An arginine on one of the target's strands anchored the site on this excisionase from Sphingobium yanoikuyae. The starting nanobody met it with a glutamate, a glutamine, a serine and aromatic rings.

Target: MNQSRYVRVRKFAEISGYTEKAIYRKIEDGVWLAGKEFRRAPDGNICIDIEGYEKWVEAGRAAASRR

Starting nanobody: EVQLVESGGGLVQPGGSLRLSCAASGFTISGYSLAWFRQAPGKEREFVAESSSTGNKDYGASVVGRFTMSRDDSKNTVYLQMNSLRAEDTAVYYCAAQNFSPYTSLFQYWGQGTLVTVSS

A model of the two together, with the target as the first chain:
């Protein structure tokens, strides 16, 4: 994969299929947490942590496959 | 009128500690993400710490392990405890708040800042 670990919200929307609004709503609602699915860059912009996002996605599958 | 007012800045020696306060008025912080930023002379403003509306916290790499942010919703106030201060921590420190409306990284409210000088 030729992606950075961190991408800005607009780029993440392009590659994931989420709208920017949906991304910010997950952050606002506490579904995604600072230091896990996103971080603030030094300039204050939100960057999505691709590894954190992938772990979040996989958590449900790991639980389901253990049945 | 929405206001954020920082206090507690001053002169401190390297290795020392200082606690900043940011009192909010005109809105209730419980629904907001609160953050500290800093700006040294000639440099761009730099993210320092954030406390989300849900209580989650994160820190900039340059201060992690040395600074601790806390919030007291009953006093409508957030704090920044700064330990093991260094000369490079010298800056004006700003408090900022957002509730992610209109779905943006931008902070809607900013204080005027409080100066922290770390010097012997």
């Amino acid at each position: 994969m030729n992606q950075s670990r961190y991408v800005r919200v607009r780029k993440f929307a392009e590659i994931s299929g989420y709208t920017e609004k949906a991304i910010y709503r997950k952050i606002e609602d506490g579904v995604w947490l600072a230091g896990k699915e996103f971080r603030r860059a030094p300039d204050g912009n939100i960057c999505i942590d691709i590894e954190g996002y992938e772990k979040w996605v996989e958590a449900g599958r790991a639980a389901a496959s253990r049945r | 009128e929405v206001q954020l007012v920082e206090s507690g800045g001053g002169l401190v020696q390297p290795g020392g500690s200082l606690r900043l306060s940011c009192a909010a008025s005109g809105f209730t912080i419980s629904g907001y993400s609160l953050a500290w930023f800093r700006q040294a002379p000639g440099k761009e403003r730099e993210f320092v710490a954030e406390s989300s509306s849900t209580g989650n916290k994160d820190y900039g790499a340059s201060v992690v392990g040395r600074f601790t942010m806390s919030r007291d919703d009953s006093k409508n106030t957030v704090y920044l405890q700064m330990n093991s201060l260094r000369a490079e921590d010298t800056a004006v420190y700003y408090c900022a708040a957002q509730n992610f409306s209109p779905y943006t990284s931008l902070f809607q409210y900013w204080g005027q800042g409080t100066l922290v000088t770390v010097s012997s």

All structures and outcomes here were computed, and none has been tested experimentally. Residues are numbered sequentially along each chain, without an antibody scheme. Every change was made in the binder, and "the parent" means the best design up to that point.

## Variant 1: Gln98 and Ser105

In CDR3, glutamine 98 and serine 105 both went to glycine. Gln98 had hydrogen-bonded to that arginine, the target's Arg40, and Ser105 to the target's Tyr24, Arg40 and Ile46. Carrying these changes, the binder formed a far weaker predicted interaction than the parent, with no reliable placement on the target. Glycine offers no side-chain hydrogen bonds and may also have loosened the loop.

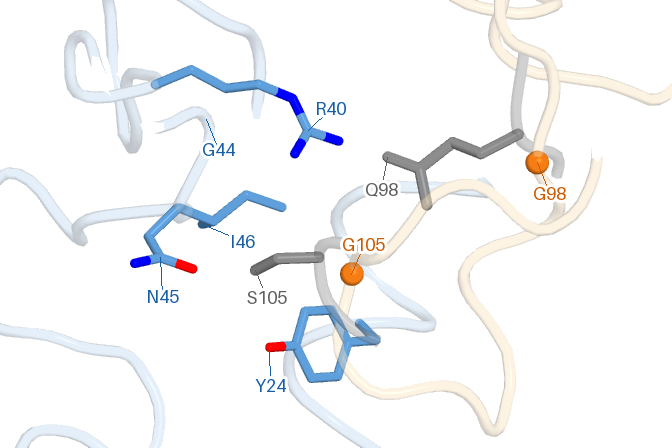
Glutamine 98 and serine 105 to glycine near the target's Tyr24, Arg40 and Ile46, with old side chains gray, new ones orange and target residues blue. Throughout, dashed lines are the polar contacts of just the one model drawn; the discussion ignores those that don't recur across predictions.

## Variant 2: Asn99 and Phe107

Asparagine 99 went to aspartate and phenylalanine 107 to leucine. Asn99 had grazed the target's Glu28, while Phe107 lay against Arg40. This binder was expected to bind much less avidly than the parent, and its position was uncertain. Aspartate may have repelled Glu28, and leucine lacks the flat aromatic face that suits arginine.

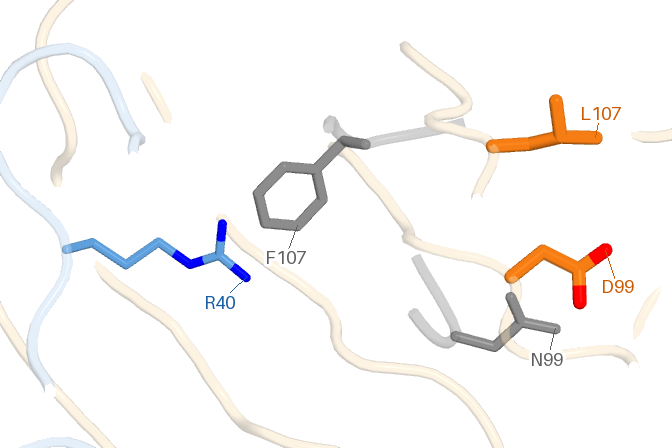
Asparagine 99 to aspartate and phenylalanine 107 to leucine, overlaid on the parent's pose, with the target's Arg40.

## Variant 3: Phe100 and Tyr103

Phenylalanine 100 became proline and tyrosine 103 became leucine. Phe100 had rested on the target's Ile27, Glu28 and Ile46, and Tyr103 on its Lys21 and Tyr24. Predicted binding was far weaker, with no dependable pose. Losing both rings probably left much of the target's helix uncovered.

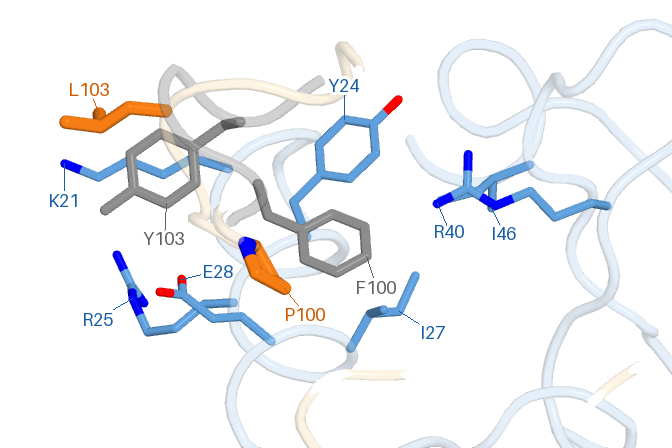
Phenylalanine 100 to proline and tyrosine 103 to leucine, overlaid on the parent's pose, near the target's Lys21, Tyr24 and Ile27.

## Variant 4: Asp58, Tyr59 and Phe100

This variant changed aspartate 58 to glutamate, tyrosine 59 to phenylalanine and phenylalanine 100 to glutamate. In CDR2, Asp58 had formed a salt bridge with the target's Arg39, which Tyr59 only brushed; Phe100 covered its Ile27 and Ile46. Predicted affinity dropped sharply, and no clear arrangement emerged. An acid is a poor match for those isoleucines and neighbouring Glu28, though the longer side chain at 58 could also have hurt.

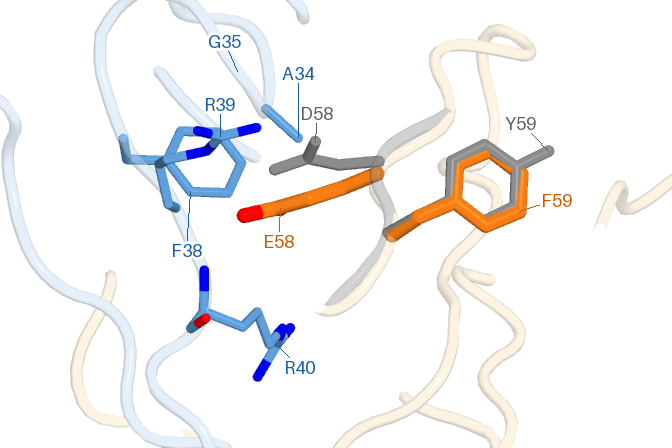
Aspartate 58 to glutamate and tyrosine 59 to phenylalanine, overlaid on the parent's pose, near the target's Gly35 and Arg39.

## Variant 5: Asn56 and Phe107

Asparagine 56 went to tyrosine and phenylalanine 107 to glutamine. Asn56 had touched the target's Leu33 and hydrogen-bonded to the backbone of Ala34, while Phe107 flanked Arg40. Following these changes, the modelled complex was much less stable and had no settled geometry. Tyrosine may have been too bulky so near the target's loop, and Arg40 lost an aromatic partner.

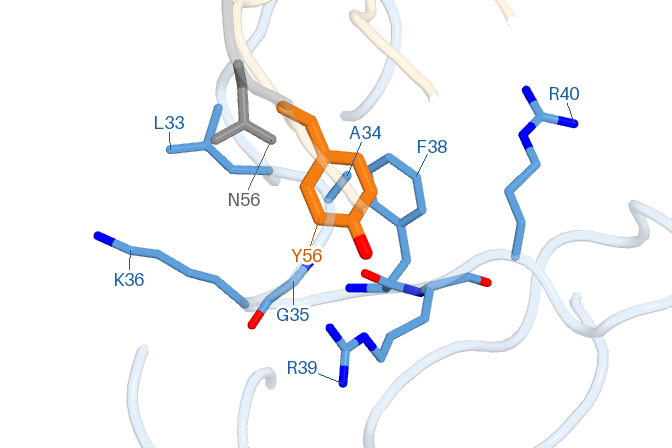
Asparagine 56 to tyrosine, overlaid on the parent's pose, beside the target's Leu33 and Ala34.

## Variant 6: Asn56, Lys57 and Phe100

Asparagine 56 became aspartate, lysine 57 leucine and phenylalanine 100 tyrosine. Asn56 had bonded to the target's Ala34, Lys57 had skimmed it, and Phe100 sat against Ile27 and Ile46. The computed interaction was far weaker than the parent's, leaving the pose unresolved. Similar shapes can hide different chemistry: aspartate lacks asparagine's hydrogen-bond donor, and tyrosine brings a hydroxyl to a greasy patch. Either could have mattered.

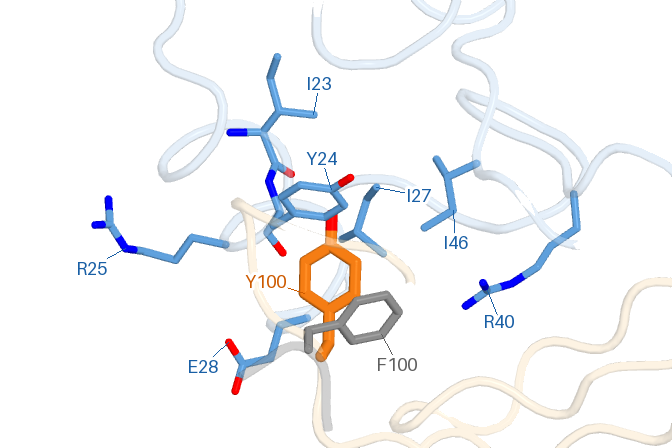
Phenylalanine 100 to tyrosine, overlaid on the parent's pose, near the target's Ile27, Glu28 and Ile46.

## Variant 7: Asp58 and Tyr103

Aspartate 58 went to valine and tyrosine 103 to aspartate. Asp58 had engaged the target's Arg39 and Gly35 backbone, and Tyr103 its Lys21 and Tyr24. The binder was predicted to hold on much less avidly and could not be placed with confidence. Valine cannot form a salt bridge, and aspartate probably replaced little of the ring's surface.

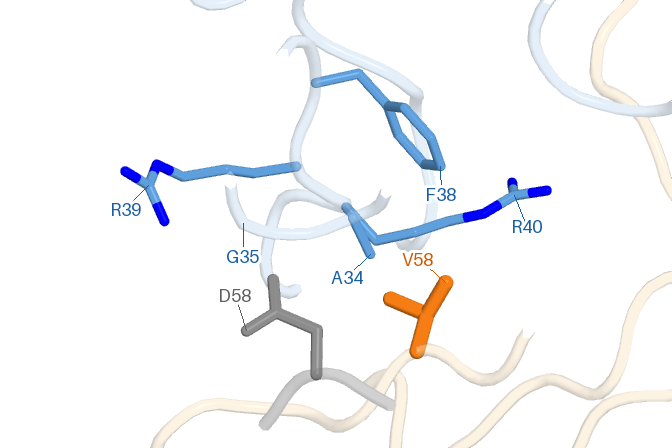
Aspartate 58 to valine beside the target's Ala34, Gly35 and Arg39.

## Variant 8: Phe100, Tyr103 and Thr104

Phenylalanine 100 became isoleucine, while tyrosine 103 and threonine 104 both became aspartate. The rings had lined the target's helix from Lys21 to Glu28, and Thr104 lightly met Tyr24. Modelled binding was far weaker, without a trustworthy pose. The nearby positive charge of Lys21 apparently could not make up for the lost rings.

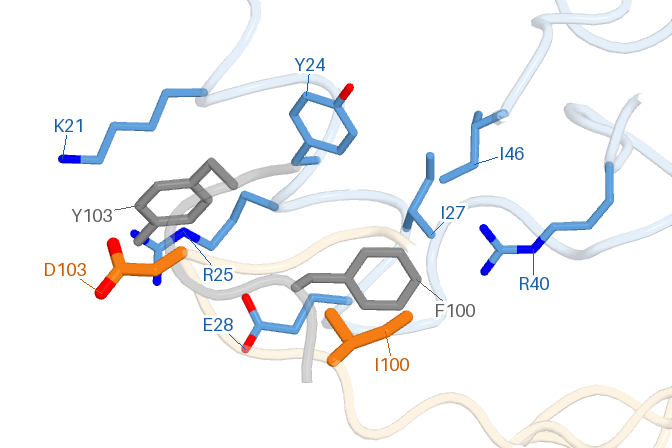
Phenylalanine 100 to isoleucine and tyrosine 103 to aspartate near the target's Lys21, Tyr24 and Ile27.

## Variant 9: Asn56 and Ser105

Asparagine 56 went to threonine and serine 105 to phenylalanine. Asn56 had bonded to the target's Ala34, and Ser105 sat among its Tyr24, Arg40 and Ile46. Predicted affinity fell steeply, and the placement became unreliable. A large ring at 105 would probably crowd that spot while removing a hydrogen-bonding hydroxyl.

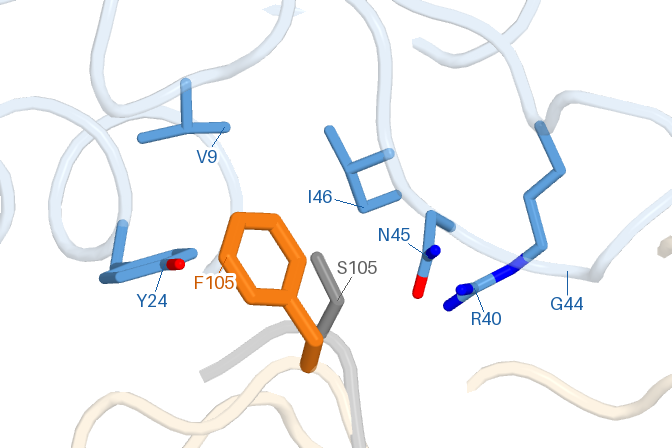
Serine 105 to phenylalanine among the target's Tyr24, Arg40 and Ile46.

## Variant 10: Asn56, Lys57 and Ser105

Asparagine 56 became serine, lysine 57 threonine and serine 105 glycine. The first two had bordered the target's Ala34, while Ser105 bridged its Tyr24 and Ile46. The resulting complex was computed to be far less stable, with no well-defined pose. Glycine at 105 was shared with variant 1, making the missing hydroxyl a suspect.

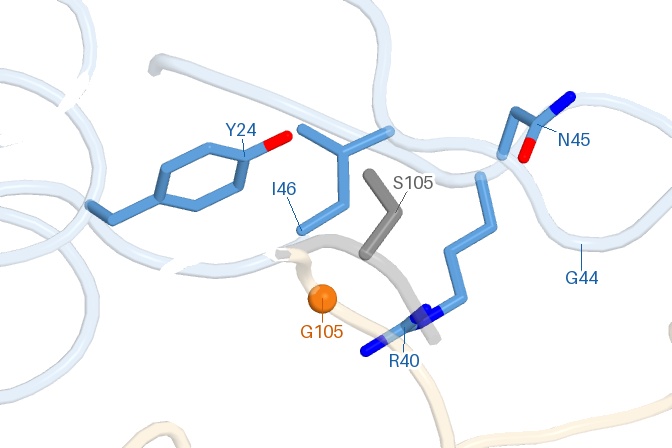
Serine 105 to glycine near the target's Tyr24, Arg40 and Ile46.

## Variant 11: Phe100, Ser105 and Phe107

Phenylalanine 100 went to valine, serine 105 to threonine and phenylalanine 107 to tyrosine. The old residues had together contacted the target's Tyr24, Ile27, Glu28, Arg40 and Ile46. With these changes, the predicted interaction was much weaker and its geometry uncertain. Threonine kept a hydroxyl and tyrosine a ring, so either the fit tolerated little extra bulk or valine was too small.

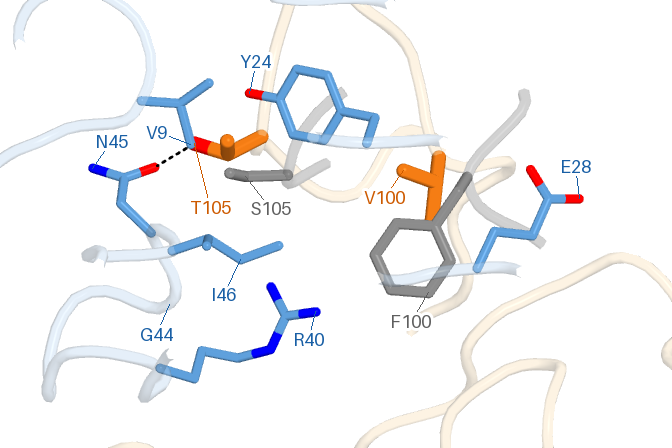
Serine 105 to threonine and phenylalanine 100 to valine near the target's Tyr24, Glu28 and Ile46.

## Variant 12: Thr54, Asn56 and Phe107

Threonine 54 became isoleucine, asparagine 56 leucine and phenylalanine 107 methionine. Thr54 had no lasting contact, Asn56 bonded to the target's Ala34, and Phe107 leaned on Arg40. This binder was expected to bind far less avidly, and no convincing pose was found. Greasy side chains presumably could not replace a polar group at 56, a ring at 107, or both.

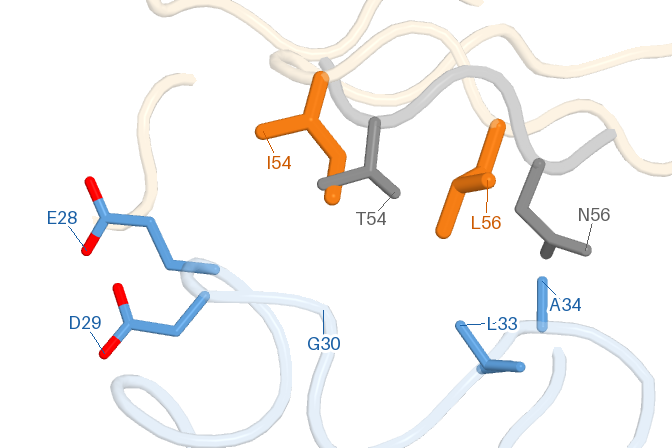
Threonine 54 to isoleucine and asparagine 56 to leucine near the target's Gly30, Leu33 and Ala34.

## Variant 13: Ser52 and Ser53

Serine 52 went to threonine and serine 53 to arginine. Neither CDR2 serine had touched the target consistently. This binder was predicted to bind more strongly, and it became the new parent.

Thr52 brushed the target's Ala34 and Phe38. Arg53 lay along the target's Glu28, forming a salt bridge with it and a hydrogen bond to its backbone. A long, positive side chain reaching the acidic end of the helix is the likely explanation, although the two changes were not tested separately.

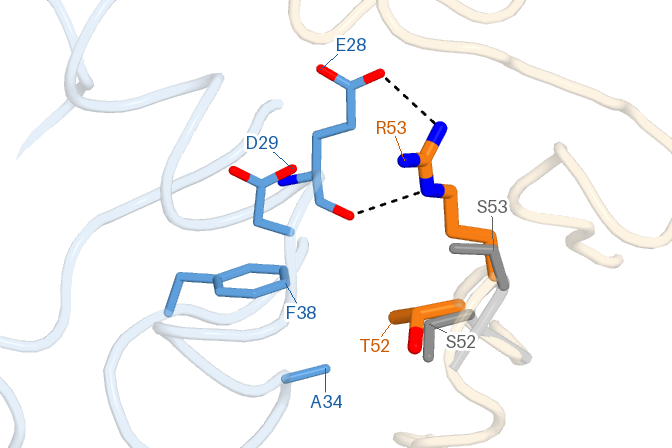
Serine 52 to threonine and serine 53 to arginine with the target's Glu28, Asp29, Ala34 and Phe38.

## Variant 14: Phe100, Tyr103 and Phe107

On the new parent, phenylalanine 100 became methionine, tyrosine 103 proline and phenylalanine 107 valine. Phe100 now reached the target's Tyr24 as well as Ile27, Glu28 and Ile46; Tyr103 met Lys21 and Tyr24, and Phe107 met Arg40. Predicted affinity went far down, and the pose was undetermined. Arg53 apparently could not offset stripping these rings from CDR3.

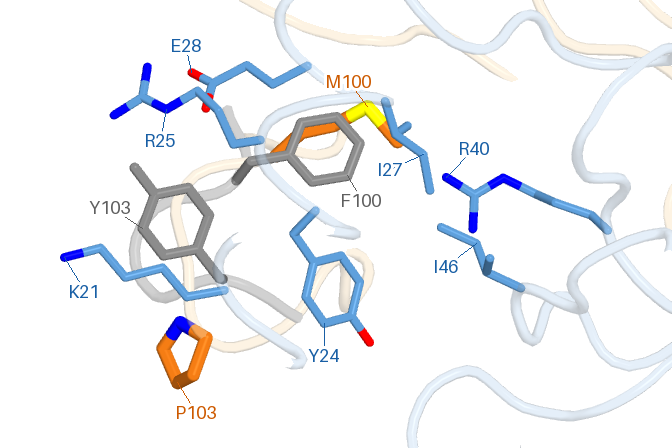
Phenylalanine 100 to methionine and tyrosine 103 to proline, overlaid on the parent's pose, near the target's Lys21, Tyr24 and Ile27.

## Variant 15: Phe100 and Thr104

Phenylalanine 100 went to glutamine and threonine 104 to leucine. Phe100 had covered the target's Tyr24, Ile27, Glu28 and Ile46, while Thr104 grazed Tyr24. Afterwards, the modelled complex was much less stable.

The binder shifted, with Gln100 only skimming the target's Glu28 and Leu104 making no steady contact. Gln98 lost its hydrogen bond to the target's Arg40, Tyr103 left Lys21, and Ser105 lost its backbone bond to Tyr24. This suggests that Phe100 helped seat the whole loop, though Leu104 may have contributed to the shift.

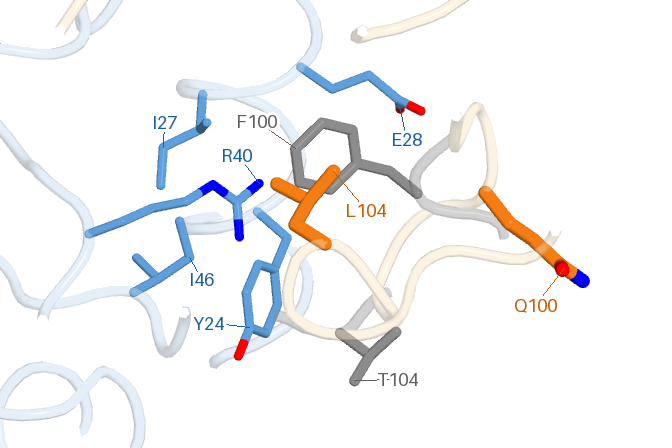
Phenylalanine 100 to glutamine and threonine 104 to leucine near the target's Tyr24, Ile27, Glu28 and Ile46.

## Variant 16: Asn56, Lys57 and Ser101

Asparagine 56 became serine, lysine 57 threonine and serine 101 arginine. Asn56 had touched the target's Leu33 and bonded to Ala34, Lys57 had brushed Ala34, and Ser101 had no regular partner. Carrying these changes, the binder formed a stronger predicted interaction and took over as parent.

Ser56 and Thr57 kept their predecessors' contacts. Arg101 formed a salt bridge with the target's Glu28, despite sitting near the like charge of Arg25. Arg53 gave up its own bridge to Glu28 and paired with the target's Asp29, while Thr54 and Asp58 gained contact with its Gly30 and Gly35, respectively. Engaging both acids plausibly helped, but no change was isolated. The same changes at 56 and 57 appeared in variant 10, pointing further to glycine at 105 as the problem there.

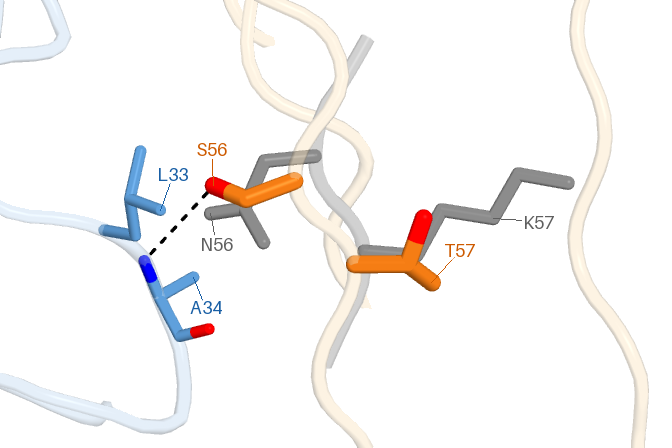
Asparagine 56 to serine and lysine 57 to threonine beside the target's Leu33 and Ala34.

## Variant 17: Thr54, Tyr103 and Ser105

Threonine 54 went to tyrosine, tyrosine 103 to glutamate and serine 105 to leucine. Thr54 had touched the target's Gly30, Tyr103 its Lys21 and Tyr24, and Ser105 had bonded to Tyr24, Arg40 and Ile46. The binder was expected to bind much less avidly than the parent.

Tyr54 bonded to the target's Glu28 backbone and spread over Asp29, Gly30 and Leu33. Glu103 formed a salt bridge with the target's Lys21, and Leu105 rested on Tyr24, Ile27 and Ile46. But the hydrogen bonds at 105 vanished, as did the bridge from Arg53 to the target's Asp29 and the contacts of Ser56 with Ala34 and Phe100 with Tyr24. The new contacts seem to have been worth less than those they displaced.

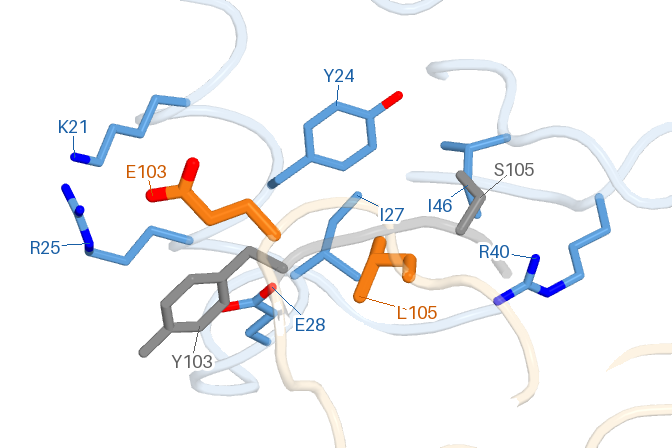
Tyrosine 103 to glutamate and serine 105 to leucine, with the parent overlaid on the variant's pose, near the target's Lys21, Tyr24 and Ile46.

## Variant 18: Phe100 and Phe107

Phenylalanine 100 became methionine and phenylalanine 107 glutamine. Phe100 had lain on the target's Tyr24, Ile27, Glu28 and Ile46, and Phe107 on Arg40. Computed binding was far weaker, with no secure placement. Flexible side chains probably could not reproduce the broad, rigid faces of the rings.

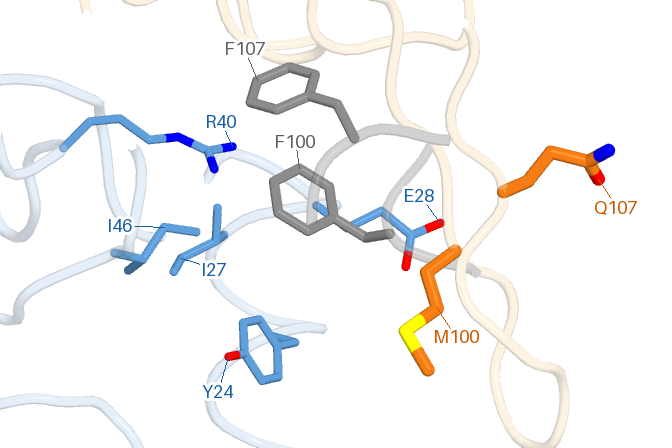
Phenylalanine 100 to methionine and phenylalanine 107 to glutamine, overlaid on the parent's pose, near the target's Ile27, Arg40 and Ile46.

## What the target wants

The best design was variant 16, with Thr52, Arg53, Ser56, Thr57 and Arg101. It was predicted to bind far better than the starting nanobody, with moderate confidence in the modelled interface.

Its sequence: EVQLVESGGGLVQPGGSLRLSCAASGFTISGYSLAWFRQAPGKEREFVAESTRTGSTDYGASVVGRFTMSRDDSKNTVYLQMNSLRAEDTAVYYCAAQNFRPYTSLFQYWGQGTLVTVSS

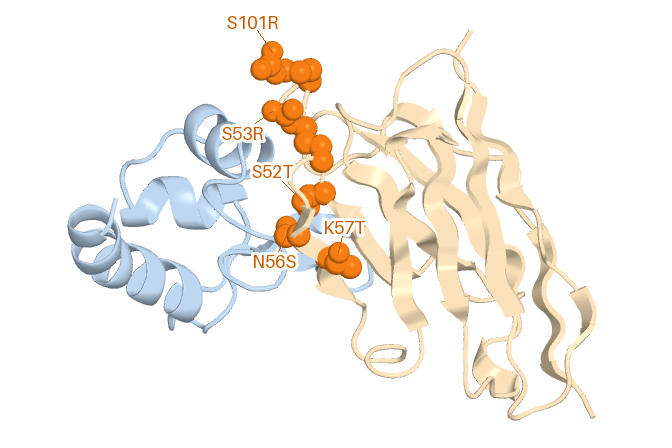
The whole final complex, with the target pale blue, the binder pale orange and side chains that differ from the start as orange spheres.

The predictions favored keeping the CDR3 core: Phe100 on the patch around the target's Ile27 and Ile46, Tyr103 against its Lys21 and Tyr24, and small, polar Ser105 between helix and strand. The target's Arg40 was held by the binder's Glu50, Gln98 and Phe107. Framework residues Phe37 and Phe47 met the target's Gly44 and Pro42, respectively, though they and Glu50 were never varied.

In CDR2, the models favored aspartate at 58 for the target's Arg39, and serine or asparagine at 56 to bond with its Ala34 backbone. Both predicted gains included an arginine at a previously idle binder position, 53 or 101, within reach of the target's Glu28 and Asp29.

The predictions argued against replacing the CDR3 rings, shrinking or enlarging Ser105, or putting bulky or greasy residues at 56. Because changes always came in groups, these preferences remain inferences, but they favored leaving the core intact and adding complementary charge at its edge.